# Redesigning a minibinder for a Deltaproteobacteria toxin

The target is a toxin from Deltaproteobacteria, or possibly one domain of it.

Target sequence: MEFEWDSEKSRFNKIKHDVSFEEAIAVWENIHMEVRNLAHSEDTEKRSATMGWIGKKLYVVIWTKRKNKIRIISVRRAREREEAIFFKKVQE

Starting binder: SKASALVDIVEFALLAFADNEEQLKKAESIIKEIKKAVKSLEASKKSYETLRSAVVKILERKGYNPEALELEESSFKLQ

A model of the two together, with the target as the first chain:
Amino acid sequence: MEFEWDSEKSRFNKIKHDVSFEEAIAVWENIHMEVRNLAHSEDTEKRSATMGWIGKKLYVVIWTKRKNKIRIISVRRAREREEAIFFKKVQE
Amino acid sequence: SKASALVDIVEFALLAFADNEEQLKKAESIIKEIKKAVKSLEASKKSYETLRSAVVKILERKGYNPEALELEESSFKLQ
């Protein structure tokens, strides 16, 4: 699995959310859930979201597929409603 | 159930792509409409395909493209 990103966006993400895109790779290393290829009708590029663990906290990574690479767009802490969905799925 | 899984996938997708409070409120409104429609169709013992079509129509009306249908085929992945 190969990753790419804009280095300046990763740095801004670290300032805003206290997590870099490098750190965000961890969401794929353990149990995670994912939705793929959702786009608003006005968007030219489909976006996907992966929720998983970075350390002991849940995060949501927004990404898009570029050839054979995952391009990370943003990462933030999961919201309470998103966490509830995650734990419900884990308990199935 | 397939219907419960469909609703969960769509709910997560709508929440995850909401970037601010305004978008989050819109996402919550769409989620409520979808849940109400699915609950009504389940009570009427409609097929899964009917439930899925209703969800797709709601999403399209709210400005999402036909590729929202791929949510079911991508399914939740737990590793």

Every structure and binding outcome here is a computed prediction, not a measurement.

## Step 1: Glu11Gln

Glu11, in the binder's first helix, forms a salt bridge with the target's Arg81 and packs against its Ile85. Our model suggests that Glu11Gln has little effect on recognition of the target, so the starting design stays.

Gln11 still meets Ile85 and now hydrogen bonds to Arg81. A neutral side chain of the same length can apparently stand in for the acid.

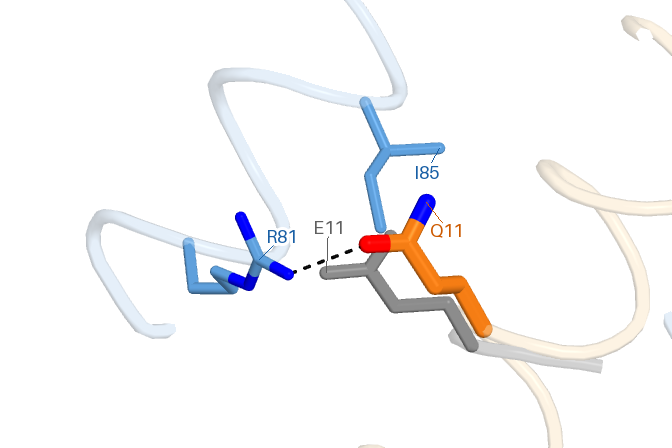
Glu11Gln beside the target's Arg81 and Ile85, with the old side chain in gray, the new one in orange and target residues in blue. Here and below, any dashes link polar atoms that lie close in one sampled model; the text goes by what most predictions agree on, which may be fewer bonds.

## Step 2: Phe12Val and Leu71Gln

The binder's Phe12, in the first helix, lies on a mostly greasy target patch of Met33, Val35, Ala49, Met51, Val60, Glu82 and Ile85. Leu71, in the fourth helix, has no steady target contact. This variant's predicted effect is to improve binding over the starting design, and both substitutions are carried forward.

Val12 reaches only the target's Val35 and Ile85, while Gln71 grazes its Arg36. Glutamine may suit an exposed site better than leucine, but these sparse contacts do not explain the gain.

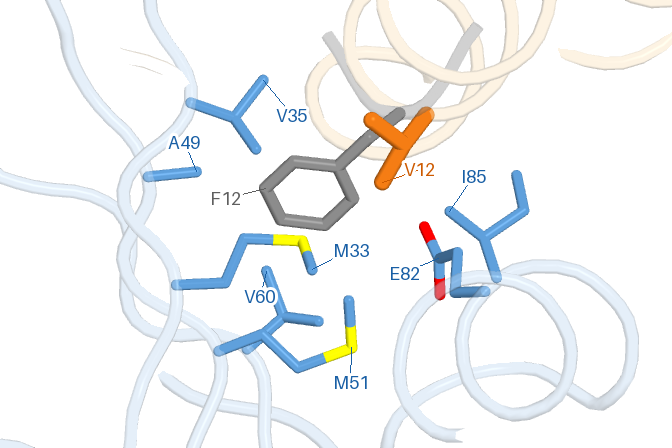
Phe12Val with the target patch that includes Met33, Val35, Met51 and Ile85.

## Step 3: Ile9Asp and Val12Phe

In the binder's first helix, Ile9 has no lasting contact, and Val12 touches the target's Val35 and Ile85. With Ile9Asp and Val12Phe, the modeled interaction is essentially undisturbed, and neither is kept.

Asp9 forms a salt bridge with the target's Lys89, and Phe12 covers most of its former patch. Meanwhile, the binder's Phe17 and Glu72 lose touch with the target's Arg36, so gains and losses may cancel.

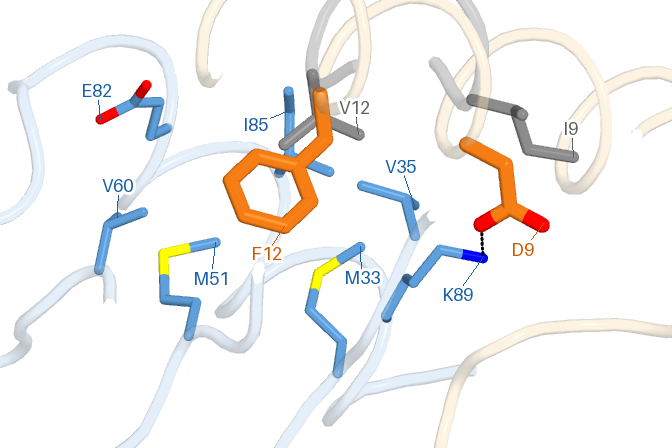
Ile9Asp and Val12Phe near the target's Met33, Val35, Met51 and Lys89.

## Step 4: Ser4Arg and Val12Phe

Ser4, near the binder's N-terminus, hydrogen bonds to the target's Lys88, while Val12 again starts against Val35 and Ile85. Our model suggests that this pair hinders recognition, and it is dropped.

Phe12 makes the same contacts as in step 3, but Arg4 finds no steady partner. Trading a hydrogen bond for a positive charge near a lysine is a plausible cause, though Ser4Arg is not tested alone.

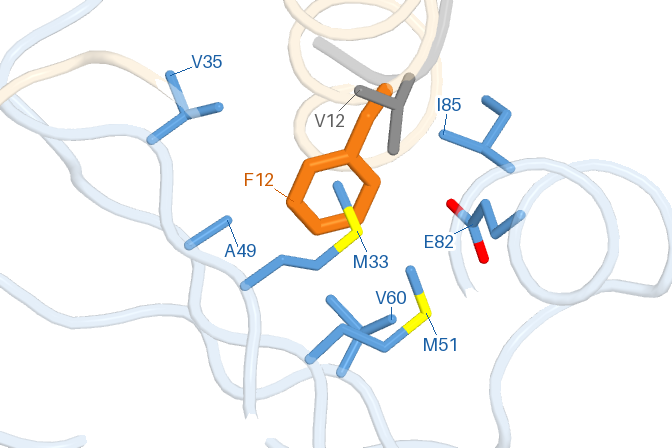
Val12Phe among target residues including Met33, Val35, Met51 and Val60.

## Step 5: Asn65Lys and Leu69Tyr

Asn65, in a binder loop, shares a backbone hydrogen bond with the target's Leu38 and rests against its His40. Leu69, in the fourth helix, only brushes Leu38. Relative to the best design so far, the variant is predicted to reduce binding and is set aside.

Tyr69 packs against Leu38 and Lys65 keeps the backbone bond. However, both Lys65 and the neighboring Tyr64 lose contacts with the target's His40, which may outweigh the added packing.

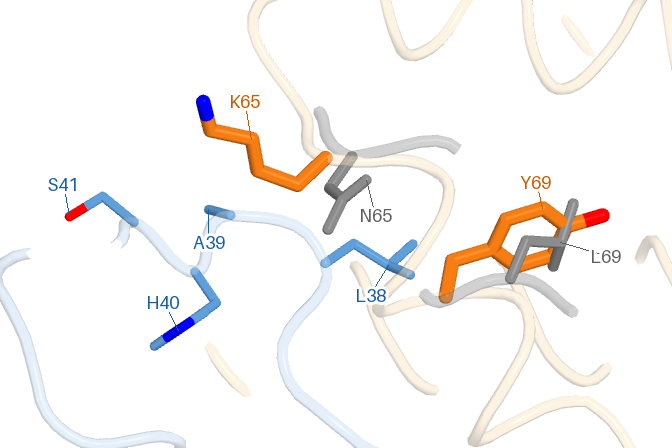
Asn65Lys and Leu69Tyr beside the target's Leu38, Ala39, His40 and Ser41.

## Step 6: Glu11Ser and Gly63Thr

The binder's Glu11 contacts the target's Arg81 and Ile85, while Gly63, in a binder loop, skims the target's His40. These substitutions severely undermine the computed interaction, so neither stays.

Thr63 gains backbone hydrogen bonds with the target's Ser41, but Ser11 loses Arg81 and scarcely reaches Ile85. Serine is probably too short to do what glutamine did. Replacing a flexible glycine could also strain the loop.

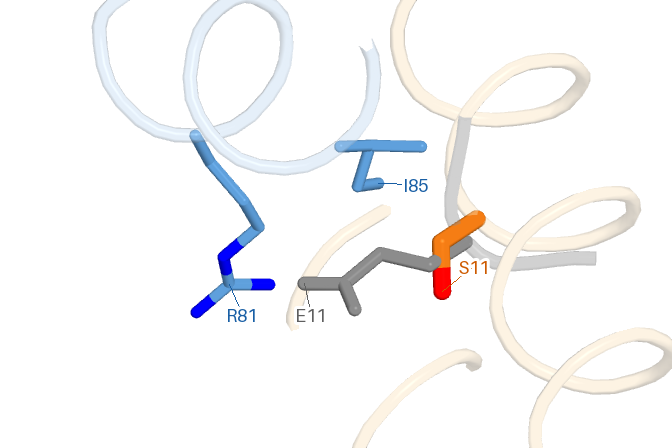
Glu11Ser with the target's Arg81 and Ile85.

## Step 7: Leu69Tyr

The binder's Leu69, at the fringe of the target's Leu38, now changes alone. Our model suggests that Leu69Tyr hinders recognition, and leucine remains.

Tyr69 has no steady contact this time. The binder shifts, and its Ala16 loses a backbone hydrogen bond to the target's Arg76. The bulky ring seems awkward here and could account for step 5 as well.

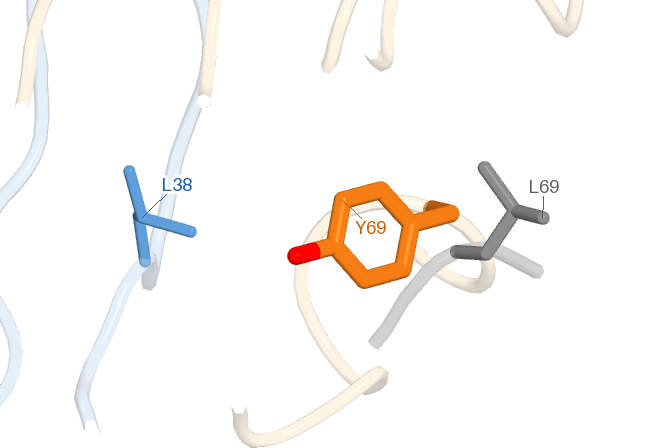
Leu69Tyr next to the target's Leu38.

## Step 8: Phe17Val

Phe17 ends the binder's first helix and lies across the target's strands, touching Val35, Arg36, Asn37, Arg47, Ser48, Ala49 and Ile62. The predicted effect of Phe17Val is to reduce binding sharply, so it is discarded.

Val17 gives up all those contacts and meets only the target's Ala39. Valine is hydrophobic too, but is probably too short to fill this site.

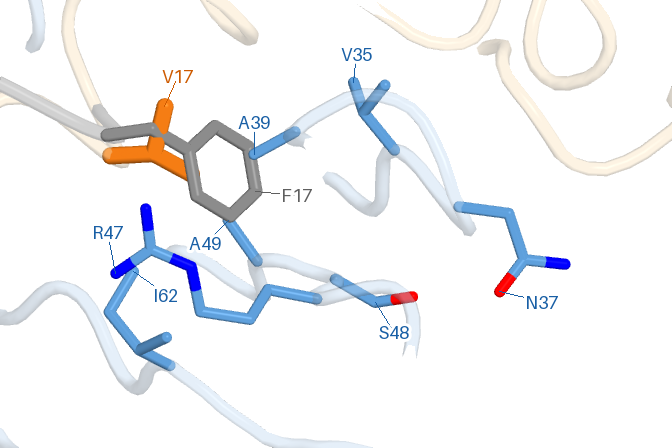
Phe17Val among target residues including Val35, Arg47, Ala49 and Ile62.

## Step 9: Phe17Tyr and Leu24Val

The binder's Phe17 occupies that same site, and Leu24, in the second helix, leans on the target's Arg79. With both replaced, the modeled interaction is badly undermined, and the best design so far stands.

Tyr17 leaves the strands for the target's Ala39 and His40, hydrogen bonding to the His40 backbone and to Asp43. Its hydroxyl may be poorly tolerated in the original site. Val24 also nearly loses Arg79, so either change could contribute.

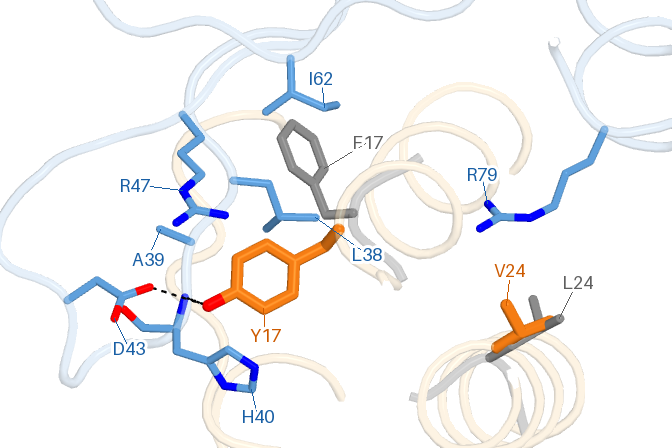
Phe17Tyr and Leu24Val with target residues including Ala39, His40, Asp43 and Arg79.

## Step 10: Asp8Leu and Phe76Leu

Asp8, in the binder's first helix, touches the target's Ile85 and forms a salt bridge with its Lys88. Phe76, in a late binder loop, packs against the target's Met33 and Lys89. Our model suggests that the pair greatly hinders recognition, and it is not kept.

Leu8 keeps the packing, and Leu76 adds the target's Ile31 and Val90. But the salt bridge is gone, the binder moves, and its Ser4 loses Lys88 too. Extra greasy contact apparently cannot replace these polar links.

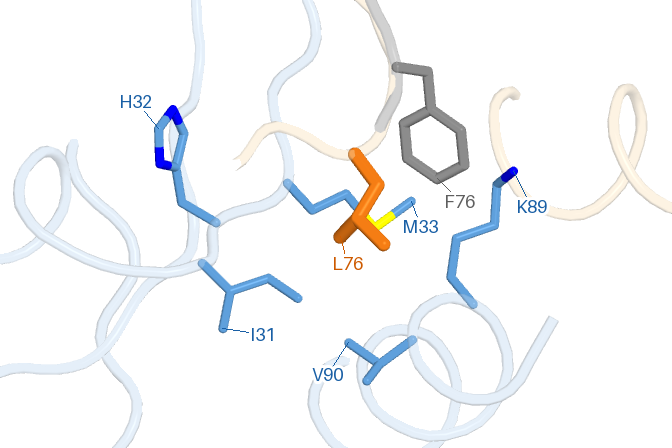
Phe76Leu near the target's Ile31, Met33, Lys89 and Val90, with the old binder laid onto the new pose.

## Step 11: Glu72Ile

Glu72, in the binder's fourth helix, touches the target's Val35 and Arg36 and hydrogen bonds to the Arg36 backbone. Glu72Ile is predicted to improve binding, and this variant becomes the best design so far.

Ile72 packs against the target's Leu38, a natural hydrophobic partner. The binder's Asp8 also gains a salt bridge with the target's Arg81. The benefit belongs to this one substitution, though it may arise partly through such distant adjustments.

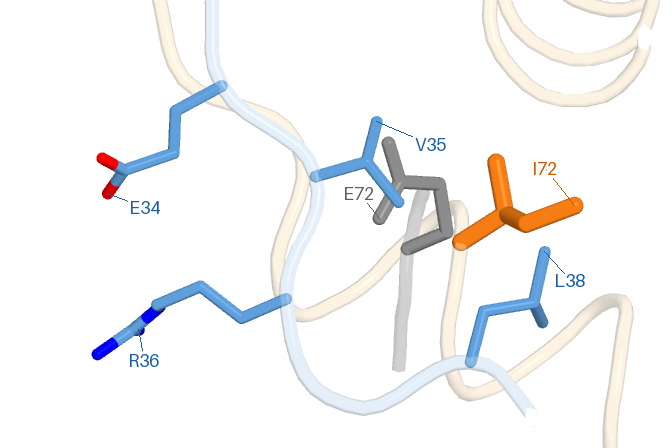
Glu72Ile beside the target's Glu34, Val35, Arg36 and Leu38.

## Step 12: Asp8Glu and Leu24Met

The binder's Asp8 now bridges the target's Arg81 and Lys88, while Leu24 rests on its Arg79. These two substitutions strongly undermine the predicted interaction and are dropped.

Met24 still meets Arg79. Glu8 keeps Lys88 but trades Arg81 for the target's Lys89, and the binder's Ser4 loses its hydrogen bond. The acid's length may matter, though the contacts hardly explain so large a drop.

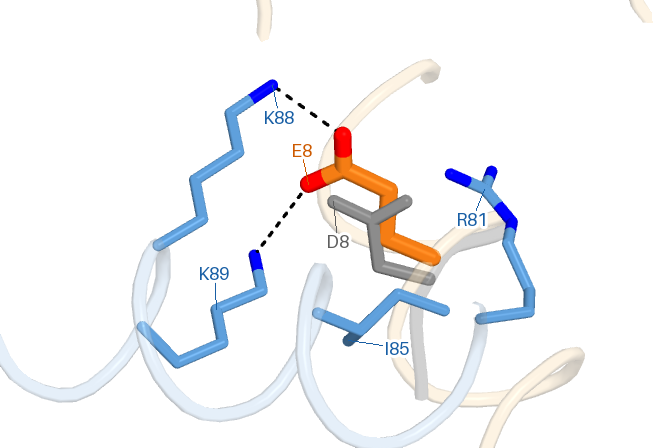
Asp8Glu with the target's Arg81, Ile85, Lys88 and Lys89.

## Step 13: Glu11Lys and Ala13Val

In the binder's first helix, Glu11 contacts the target's Arg81 and Ile85, and Ala13 touches its Val35. Our model suggests that the changes seriously hinder recognition, so both are left behind.

Val13 adds contact with the target's Leu38, while Lys11 retains only Ile85. The binder's Asp8 loses Arg81 as well. Repulsion between lysine and arginine is a likely cause, although crowding by valine cannot be excluded.

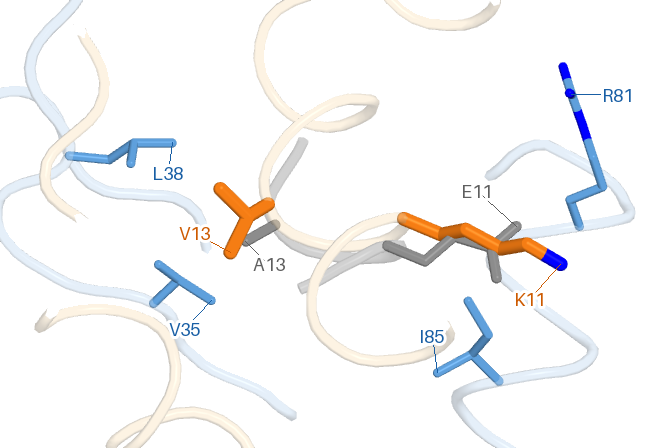
Glu11Lys and Ala13Val near the target's Val35, Leu38, Arg81 and Ile85.

## Step 14: Phe17Leu

The binder's Phe17 currently packs against the target's Leu38, Arg47, Ser48, Ala49 and Ile62. Phe17Leu is predicted to do essentially nothing to binding, and phenylalanine stays.

Leu17 keeps all those partners except Ile62, adds Val35 and makes a backbone hydrogen bond to Arg47. Together with the valine and tyrosine variants, this suggests that the site needs a sizable nonpolar side chain, aromatic or not.

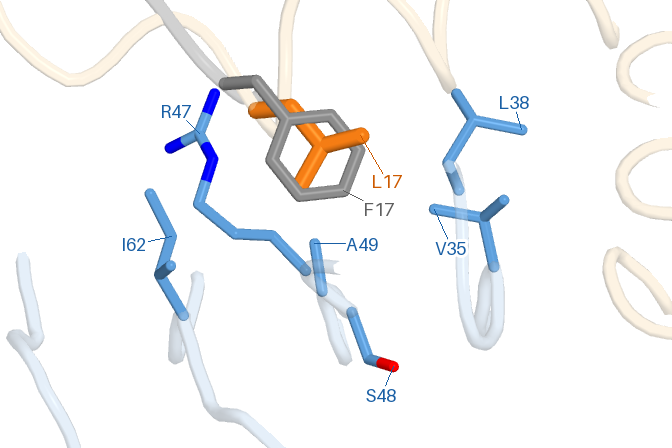
Phe17Leu among the target's Val35, Leu38, Arg47, Ser48, Ala49 and Ile62.

## Step 15: Val12Phe and Leu24Phe

The binder's Val12 now touches the target's Met33, Glu82 and Ile85, and Leu24 still lies on its Arg79. With the two phenylalanines, the computed interaction is reinforced, and both are carried forward.

Phe12 covers the target's Met33, Glu34, Val35, Met51 and Ile85. Phe24 stays on Arg79, where a ring could favor contact with the positive charge. Restoring Phe12 brought no gain in steps 3 and 4, so its new partner or the presence of Ile72 may matter, but no variant separates these effects.

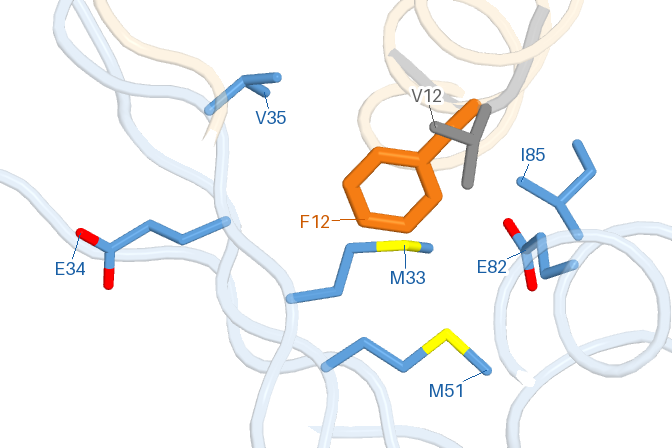
Val12Phe with the target's Met33, Glu34, Val35, Met51, Glu82 and Ile85.

## Step 16: Glu11Phe and Tyr64Arg

The binder's Glu11 still contacts the target's Arg81 and Ile85, while Tyr64, in a binder loop, packs against the target's His40. Our model suggests that this pair greatly hinders recognition, and it is not adopted.

Arg64 touches the target's Leu38 and makes a backbone hydrogen bond to His40. Phe11 keeps Ile85 but loses Arg81, as serine and lysine did. That recurring loss points to position 11, though each of those variants carries a second substitution.

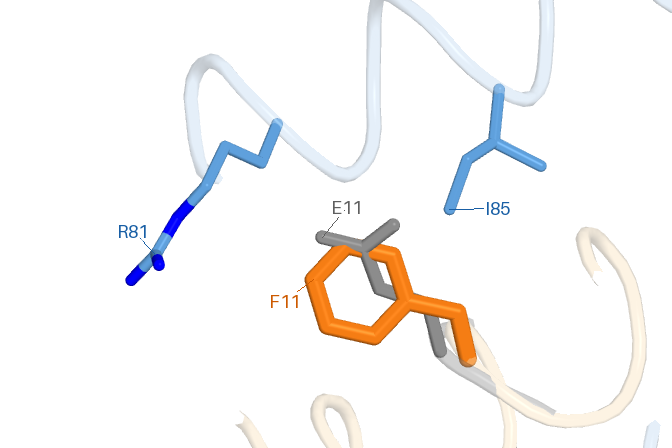
Glu11Phe beside the target's Arg81 and Ile85.

## The final design

The best design overall comes from step 15: SKASALVDIVEFALLAFADNEEQFKKAESIIKEIKKAVKSLEASKKSYETLRSAVVKILERKGYNPEALEQIESSFKLQ

It differs from the start by Leu24Phe, Leu71Gln and Glu72Ile, with position 12 back at phenylalanine. It is predicted to bind far better than the starting design, and its modeled interface is a confident one.

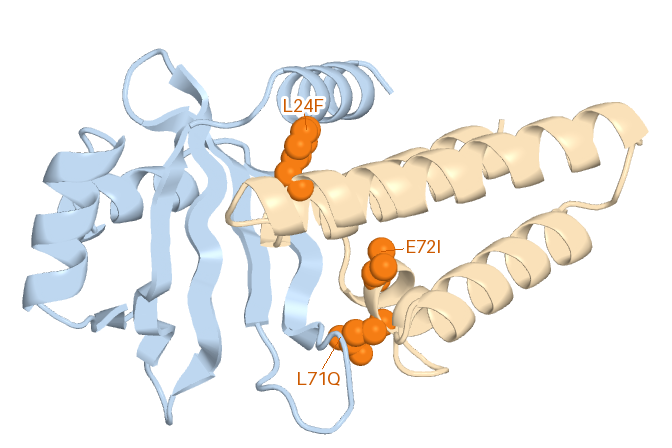
The final complex, with the target in pale blue, the binder in pale orange and the side chains that differ from the start as orange spheres.

## What this target wants from a binder

The predictions favor a first helix with a hydrophobic face against the target's strands. Binder position 17 does best with phenylalanine or leucine near the target's Ala49. Position 12 covers the target's Met33, Val35 and Ile85, with either phenylalanine or valine workable depending on the other residues.

Facing the target's positively charged helix, the predictions favor polar partners: Ser4 for Lys88, Asp8 for Arg81 and Lys88, and glutamate or glutamine at position 11 for Arg81. At the edges, they favor the binder's Ile72 against the target's Leu38. The best design also places Gln71 by the target's Arg36 and Phe24 on its Arg79, although neither is tested alone.

The predictions argue against valine at binder position 17 and tyrosine at 69. Paired substitutions also caution against tyrosine at 17, positive charges at 4 or 11, replacing Asp8, and any residue at 11 that gives up the target's Arg81.